Side-chain replacements in a minibinder against sigma-70

The target is the RNA polymerase subunit sigma-70 from Microbacteriaceae, possibly just one domain of it: MDESPSDAALWLEAVSGTESSFGVVYDRYRRHIFRKAYARVRNVHDAEDVVAMVFLEAWRKRSEVRFVDGSLRPWLLVVTVNVTLNRERTDRRYRRLLSKLPAGEHVPDASTAVHDMIEHQESAADIQVAMAKLSAAEQRIVELCLVEELPLAAAAAALDIPVGTVKSRLHRARKRLRVELGTTLTAREVPS

The starting design is a 64-residue minibinder: MKTEKEELIEEMEELVKAIAKAHPDPASKLLVEIMTRVFKVYIHDEDYDMAKEVLEELREVLNR

Predicted structure:
Amino acid sequence: MDESPSDAALWLEAVSGTESSFGVVYDRYRRHIFRKAYARVRNVHDAEDVVAMVFLEAWRKRSEVRFVDGSLRPWLLVVTVNVTLNRERTDRRYRRLLSKLPAGEHVPDASTAVHDMIEHQESAADIQVAMAKLSAAEQRIVELCLVEELPLAAAAAALDIPVGTVKSRLHRARKRLRVELGTTLTAREVPS
Amino acid sequence: MKTEKEELIEEMEELVKAIAKAHPDPASKLLVEIMTRVFKVYIHDEDYDMAKEVLEELREVLNR
């Protein structure tokens, strides 16, 4: 019977050399990260690669972790967005990090779980299409605040930027998305 | 007695229903979903002025 220790406790144990604690973090978040990745890449194998890259990158940056209200989730979401936006650079680091990981915790094939996640994927993919028109900074804000529905303060902490910056980027992202979907432009530009 | 937050949420829900009836096209549905999520962010932040701005924008979508 597993206890559900805090993210911070698991992370500290993992960094201190307890490999199984990293596996618990992986199991805790891998499905959610897969759904996020799949919404963006729309390919199962690419999404699985993103999940692997996210956790390798998180390990690489393990001393830079930012817990938000004791949760690793907001920070892992930032890592996820960065990995998906910079796949080529992350791919090179992925190969290097794989050579350094301890003999691995081997998550069994999740074919049934992956199938279920794909079948229940909702309109998140539609939001991702609209987001492709945003800057990287705006995409991070939309992912954290609108897709994951984090409070503004949590997104700011995870990104290590002022809340005011989060608010201004959200405002710009909102206006851009309205333009890209055509509604505001049509209503605004009907002179005659 | 309803709070300002509760009143704003009720107004948003009424607007969303009205827009779904008046503008069932996929682009309008996606826009409304996005604006609803922005509205919820401002409500959680207790920024009711910005939440009201989102409601005004939803009214513009409805009356398009």

The site is largely helical, combining hydrophobic target residues (I127, L146, L152, L170, L177, L181) with basic ones (K167, R174, R178). The binder faces it with its second and third helices. Below, positions up to 64 belong to the binder and those above 100 to the target.

All structures and binding effects here come from computation, not from experiment. Each mutant is made from the best design so far, called the parent, and compared with it.

What happens when L31A, H44L and D45Y in helix 2 are combined with V61Q in helix 3?

Result: The predicted effect is strongly negative, and the mutant cannot be placed reliably on the target. In the parent, L31 rests against target R178 and L181, H44 against P151, and D45 against L152 while pairing with K167; V61 has no stable partner. Shrinking L31 and removing the charge of D45 are plausible costs, but the replacements cannot be judged separately.

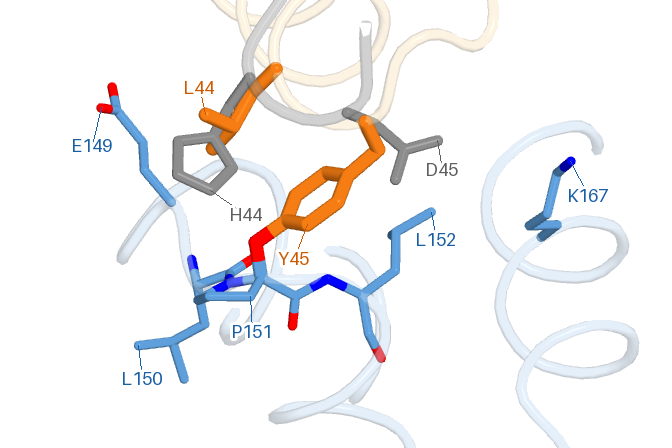
D45Y and H44L near target P151, L152 and K167, with old side chains gray, new ones orange and target residues blue. The close-ups each come from a single predicted structure, whose polar contacts are dashed; the text follows the consensus of the predictions, so the two can differ.

How does the binder fare with E33M, Y42Q, V54E and V61N?

Result: It comes out far behind in the prediction, with no trustworthy bound structure. E33 and V61 have no lasting target contact in the parent, but Y42 lies against target L170 and V54 against R174. Making both of these more polar may remove useful packing, even though glutamate could in principle pair with arginine.

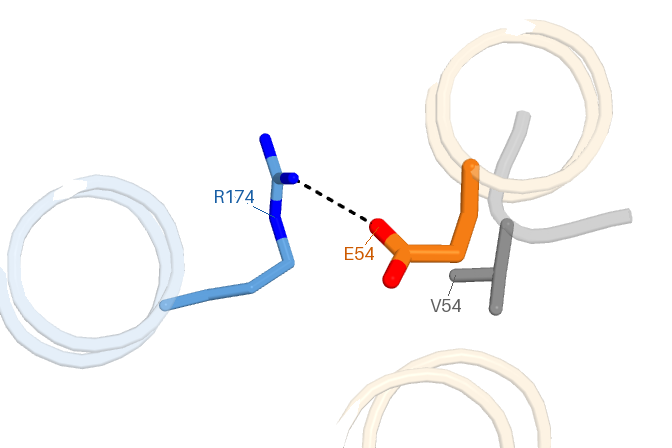
V54E beside target R174.

What does L31I, in helix 2, do on its own?

Result: Predicted affinity decreases. Leucine touches target R178 and L181, whereas isoleucine keeps L181 and exchanges R178 for L185. The two side chains are isomers, so shape probably matters here: branching closer to the backbone seems to fit less well against R178.

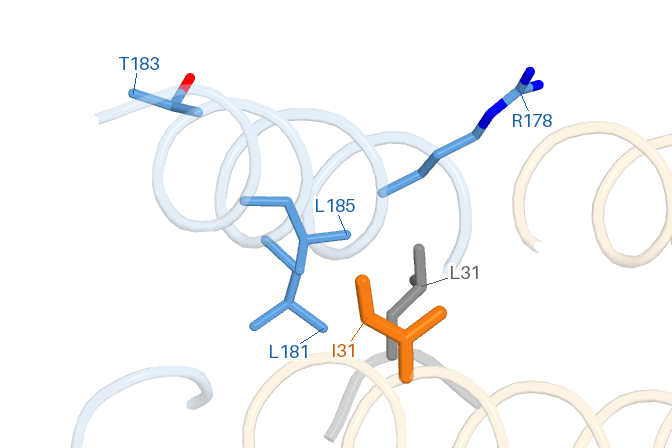
L31I among target R178, L181 and L185.

What is the effect of R37V, further along helix 2?

Result: It is predicted to be severely deleterious, leaving the binding position uncertain. R37 lies against target L146 and hydrogen-bonds to its backbone. Valine has neither the reach nor a side-chain donor, which probably explains the loss.

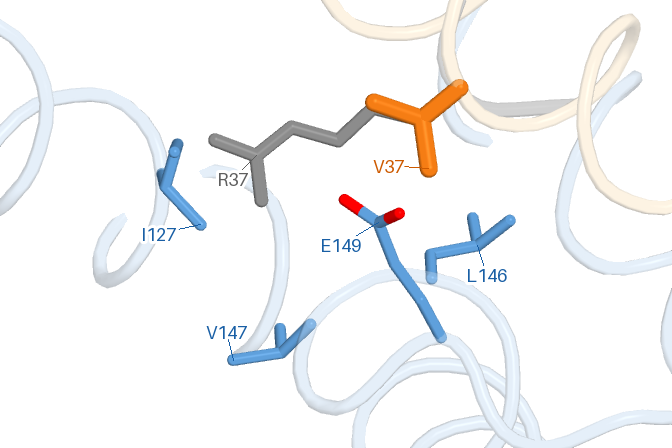
R37V near target L146, V147 and E149.

What follows from making A27M, M35F, R37Q and E57D together?

Result: Predicted affinity decreases sharply. M27 gains a contact with target L185, F35 leans on the R178 that methionine only grazes, and D57 keeps the salt bridges to R174 and R178. However, Q37 gives up L146 to hydrogen-bond with E149, and binder L31 loses R178. Losing R37 is a reasonable suspect given the previous mutant, though this combination cannot establish it.

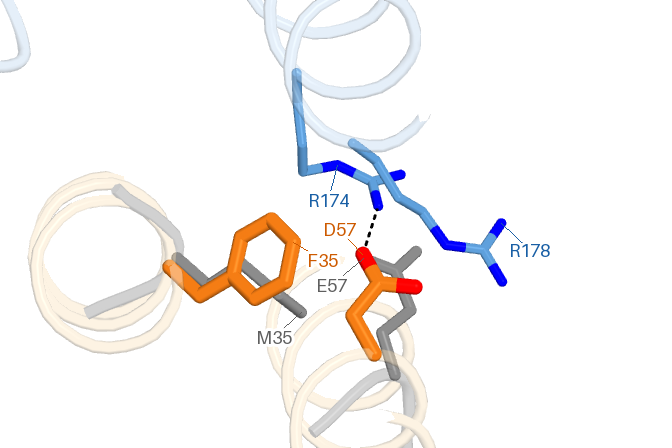
E57D and M35F beside target R174 and R178.

How does E33D, in helix 2, compare with the parent?

Result: It is predicted to be neutral. Neither glutamate nor aspartate holds a lasting contact with the target, so shortening the side chain while keeping its charge apparently changes little. The parent is retained.

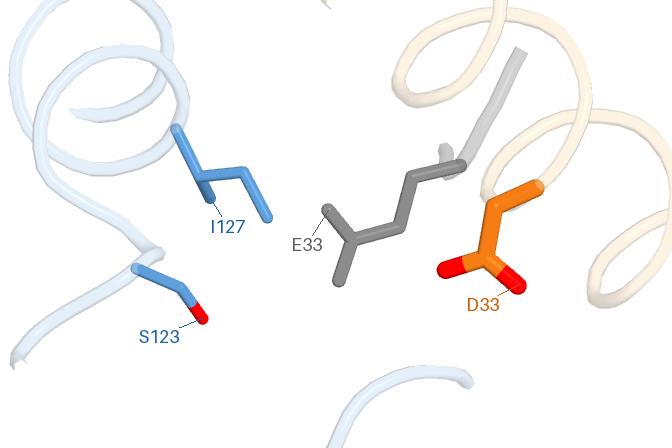
E33D with target S123 and I127.

What do I34M, H44Y, E60V and R64E do as a group?

Result: The prediction is about level, and the parent stays. M34 adds target I127 and L181 to the L177 contact of isoleucine, Y44 keeps P151, and R37 gains a hydrogen bond to the V147 backbone. V60 loses the salt bridge to R178, but E64, at the binder's end, forms one in place of arginine's hydrogen bond to T186. Gains and losses may cancel, or each may be small.

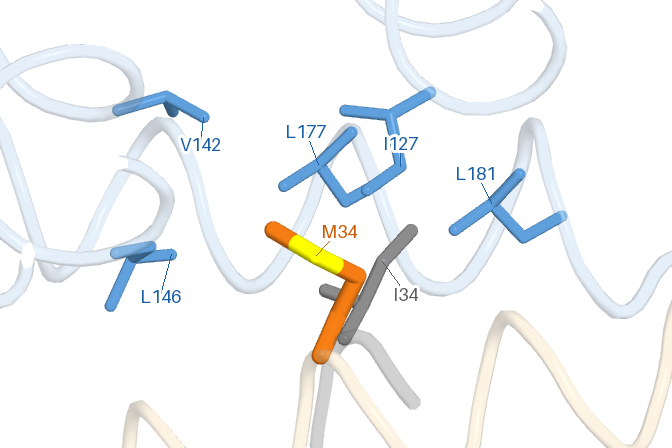
I34M among target I127, L146, L177 and L181.

What happens with A27R, near the start of helix 2?

Result: It is predicted to be beneficial, and this mutant becomes the parent. Alanine has no steady partner. Arginine forms a salt bridge with target D126, hydrogen-bonds to the backbone of E180, L181 and T183, and lies against L181 and L185. It probably suits this spot because its long stem covers leucines while its charged tip reaches an acid and the carbonyls at the end of a target helix.

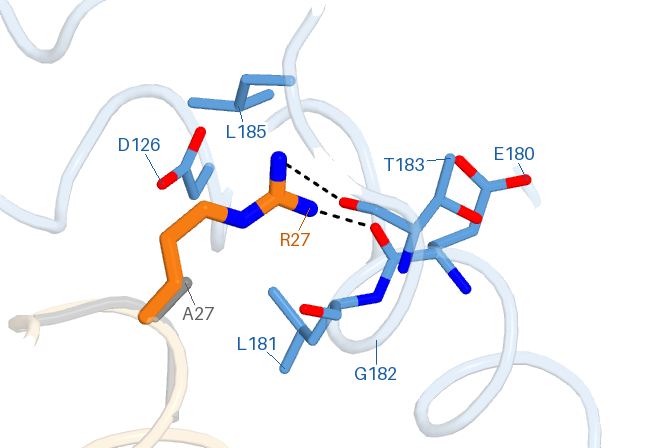
A27R near target D126, E180, L181, T183 and L185, with the old binder laid onto the new pose.

How does the new parent respond to V41T, Y42R, E57I and V61Y?

Result: The set is predicted to be very harmful, and no dependable complex emerges. In the parent, V41 touches target L152 and L170, Y42 touches L170, and E57 pairs with R174 while lying along R178; V61 has no regular contact. Removing an acid and adding an arginine next to a basic surface may be unfavorable, but no single cause is isolated.

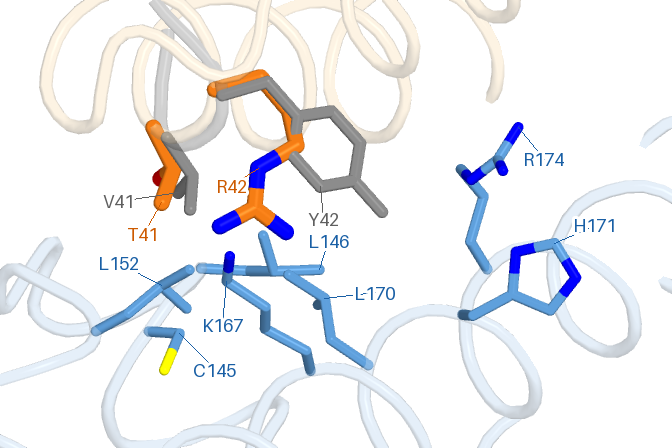
Y42R and V41T near target L152, K167, L170 and R174, with the mutant laid onto the parent's pose.

What does M50D, in helix 3, change?

Result: The mutant comes out behind in the prediction. Methionine only brushes target H171 and R174, and aspartate makes no steady contact at all. Binder Y42 also loses its packing with L170, as does E60 with R178. Methionine may help to seat its neighbors, and a nearby positive charge does not seem enough to make a short acid useful.

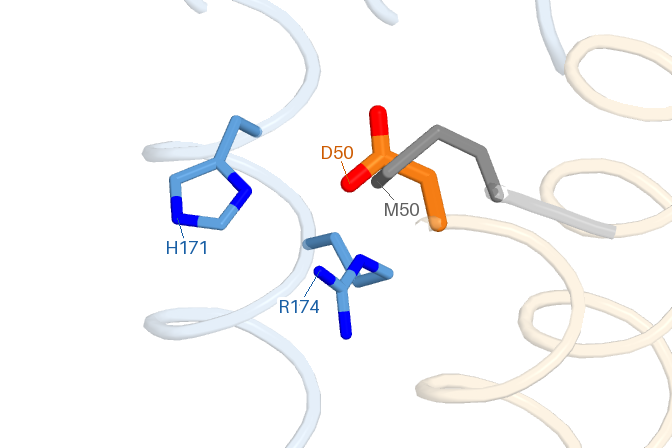
M50D beside target H171 and R174.

What is the effect of V61I, late in helix 3?

Result: Predicted affinity increases, and I61 is carried forward with R27. Valine has no stable target contact, while the longer isoleucine just reaches R178, and binder M35 now settles against R174. Better packing around these arginines may contribute, though such light contacts explain the gain only partly.

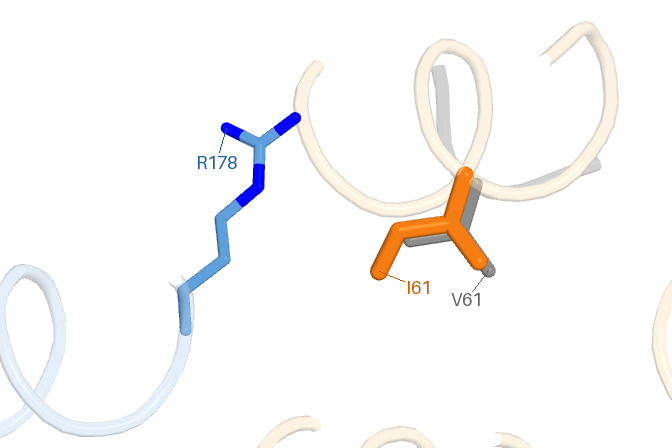
V61I beside target R178.

How do R27V, M35W, E53D and V54Y fare together?

Result: They are predicted to be highly deleterious, with no reliable placement of the binder. Valine cannot reproduce the salt bridge from R27 to target D126 or its hydrogen bond to the E180 backbone. The other replacements all surround R174, which M35 and V54 touch and E53 pairs with. Large rings may crowd that area, so the damage could arise in either place.

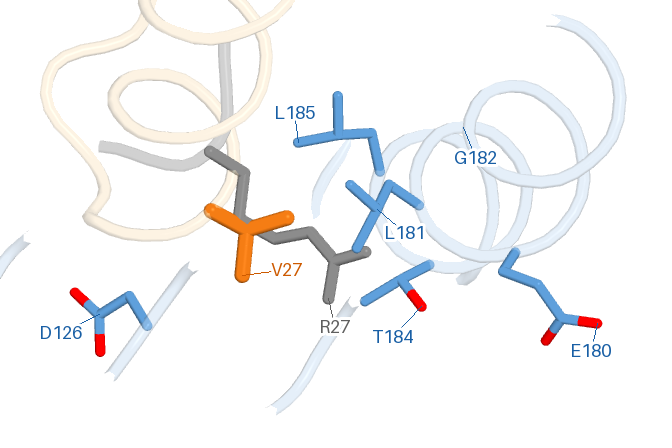
R27V near target D126, E180, L181 and T184.

What happens with R37Y in helix 2?

Result: The predicted effect is strongly negative, and the bound arrangement becomes uncertain. In this parent, R37 touches target M117 and L146, hydrogen-bonds to the L146 backbone and forms a salt bridge with E149. Tyrosine is large and can donate a hydrogen bond, but it is rigid and uncharged. Taken with R37V, this suggests that the position needs arginine's flexible reach and positive tip.

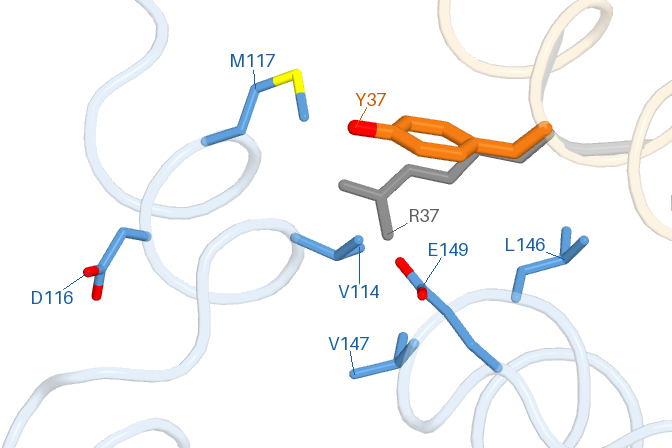
R37Y near target M117, L146 and E149.

What comes of combining P26T, R27K, L31F and the loop replacement D47P?

Result: Predicted affinity decreases greatly, and no convincing complex is found. In the parent, P26 grazes target S123, R27 bonds to D126 and the E180 backbone, L31 fits against R178 and L181, and D47 pairs with K167. Lysine keeps the charge but offers fewer hydrogen bonds, phenylalanine is bulkier, and proline removes an acid and restricts the loop. Any of these could contribute.

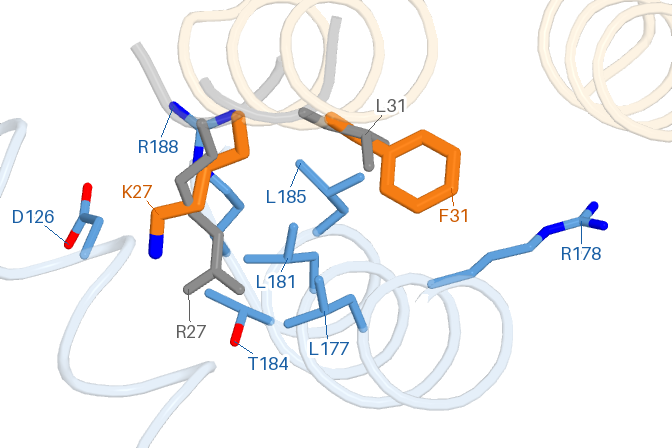
R27K and L31F near target D126, R178, L181 and T184.

What does E33D do in the parent that carries R27 and I61?

Result: It is predicted to be harmless, without being helpful, so it is not adopted. E33 here touches target M117, whereas D33 has no steady partner, and binder R27 loses its packing against D126. Those contacts appear to count for little.

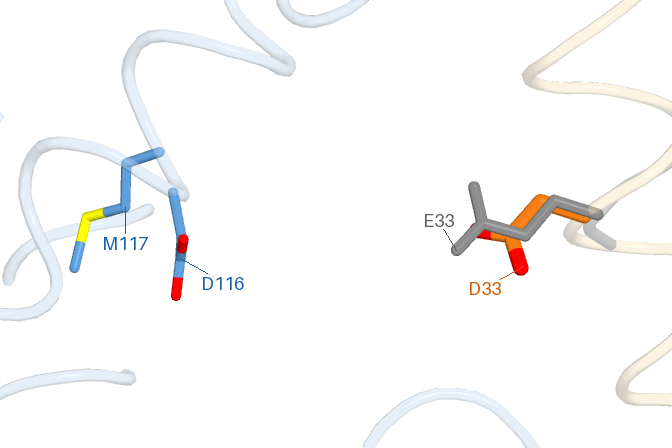
E33D with target D116 and M117.

How does S28T, early in helix 2, compare?

Result: The predicted effect is neutral, and the parent is unchanged. Neither serine nor threonine engages the target consistently, so the extra methyl group seems to have nothing to gain or disturb.

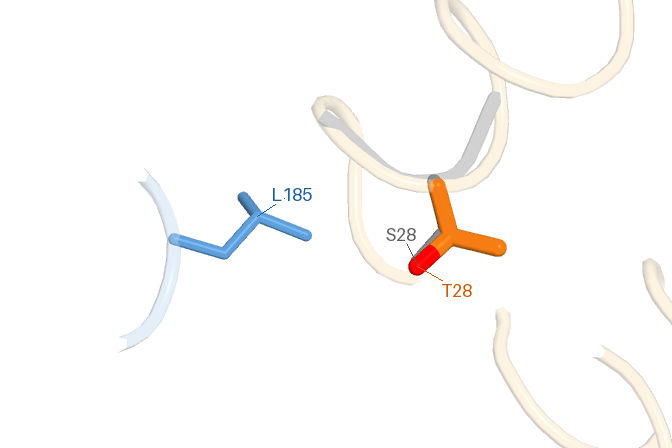
S28T with target L185.

What happens when V32A, E33D, V41Q and E57D are made together?

Result: The mutant comes out ahead in the prediction, and all four replacements are kept. V41 touches target L152 and L170; Q41 keeps L152 and hydrogen-bonds to the backbone of C145, L150 and L152. D33 exchanges M117 for packing and a hydrogen bond with H120. D57 pairs with R174 and R178, where E57 pairs with R174 and K175. Position 32 stays out of contact. Elsewhere, binder P26 gains E122 and S123, L30 gains H120, and E60 loses its packing against R178.

Q41 is an attractive explanation, since an amide can both donate and accept backbone hydrogen bonds, and E33D alone is neutral. Still, the gain can only be credited to the group.

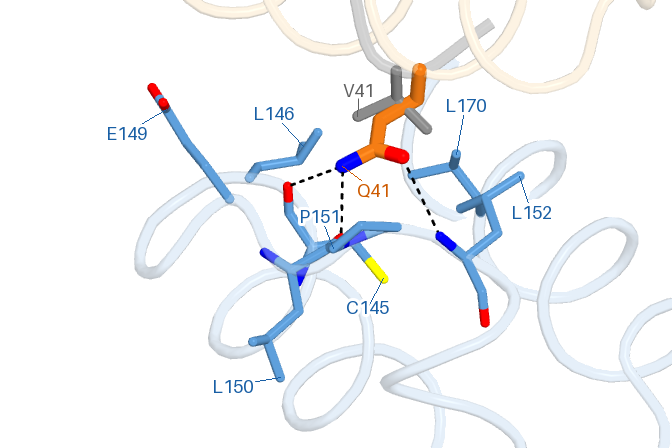
V41Q among target C145, L150, L152 and L170.

This mutant is the best design overall. It carries A27R, V32A, E33D, V41Q, E57D and V61I, has a confidently modelled interface, and comes out far ahead of the start in the prediction.

Its sequence is: MKTEKEELIEEMEELVKAIAKAHPDPRSKLLADIMTRVFKQYIHDEDYDMAKEVLEDLREILNR

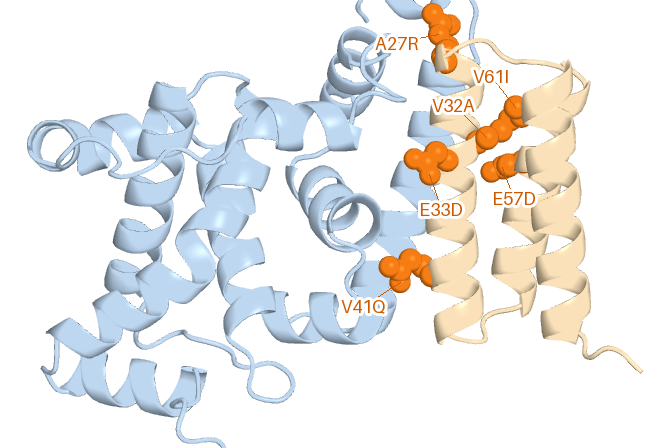
The whole final complex, with the target pale blue, the binder pale orange and side chains that differ from the start as orange spheres.

The predictions favor a binder with arginine at position 27, reaching target D126, and at 37, reaching E149 and the L146 backbone. Hydrophobic side chains should cover the target's leucines and arginine stems: L30 against I127 and L181, L31 against R178 and L181, V38 against L146 and L170, Y42 against L170, and M35 and V54 against R174. Single replacements support leucine at 31, methionine at 50 and isoleucine at 61.

The best model also meets the target's basic residues with acids, placing D45 and D47 at K167, and E53, D57 and E60 around R174 and R178. Glutamine at 41 bonds to the target backbone near L150. These choices are less certain, because none is tested alone.

The predictions disfavor replacing R37, branching position 31 near the backbone, and putting a short acid at 50. Combinations that remove R27, strip acids from around K167 or R174, or crowd R174 with large rings also fare poorly. Conservative replacements at 28 and 33 make little predicted difference on their own.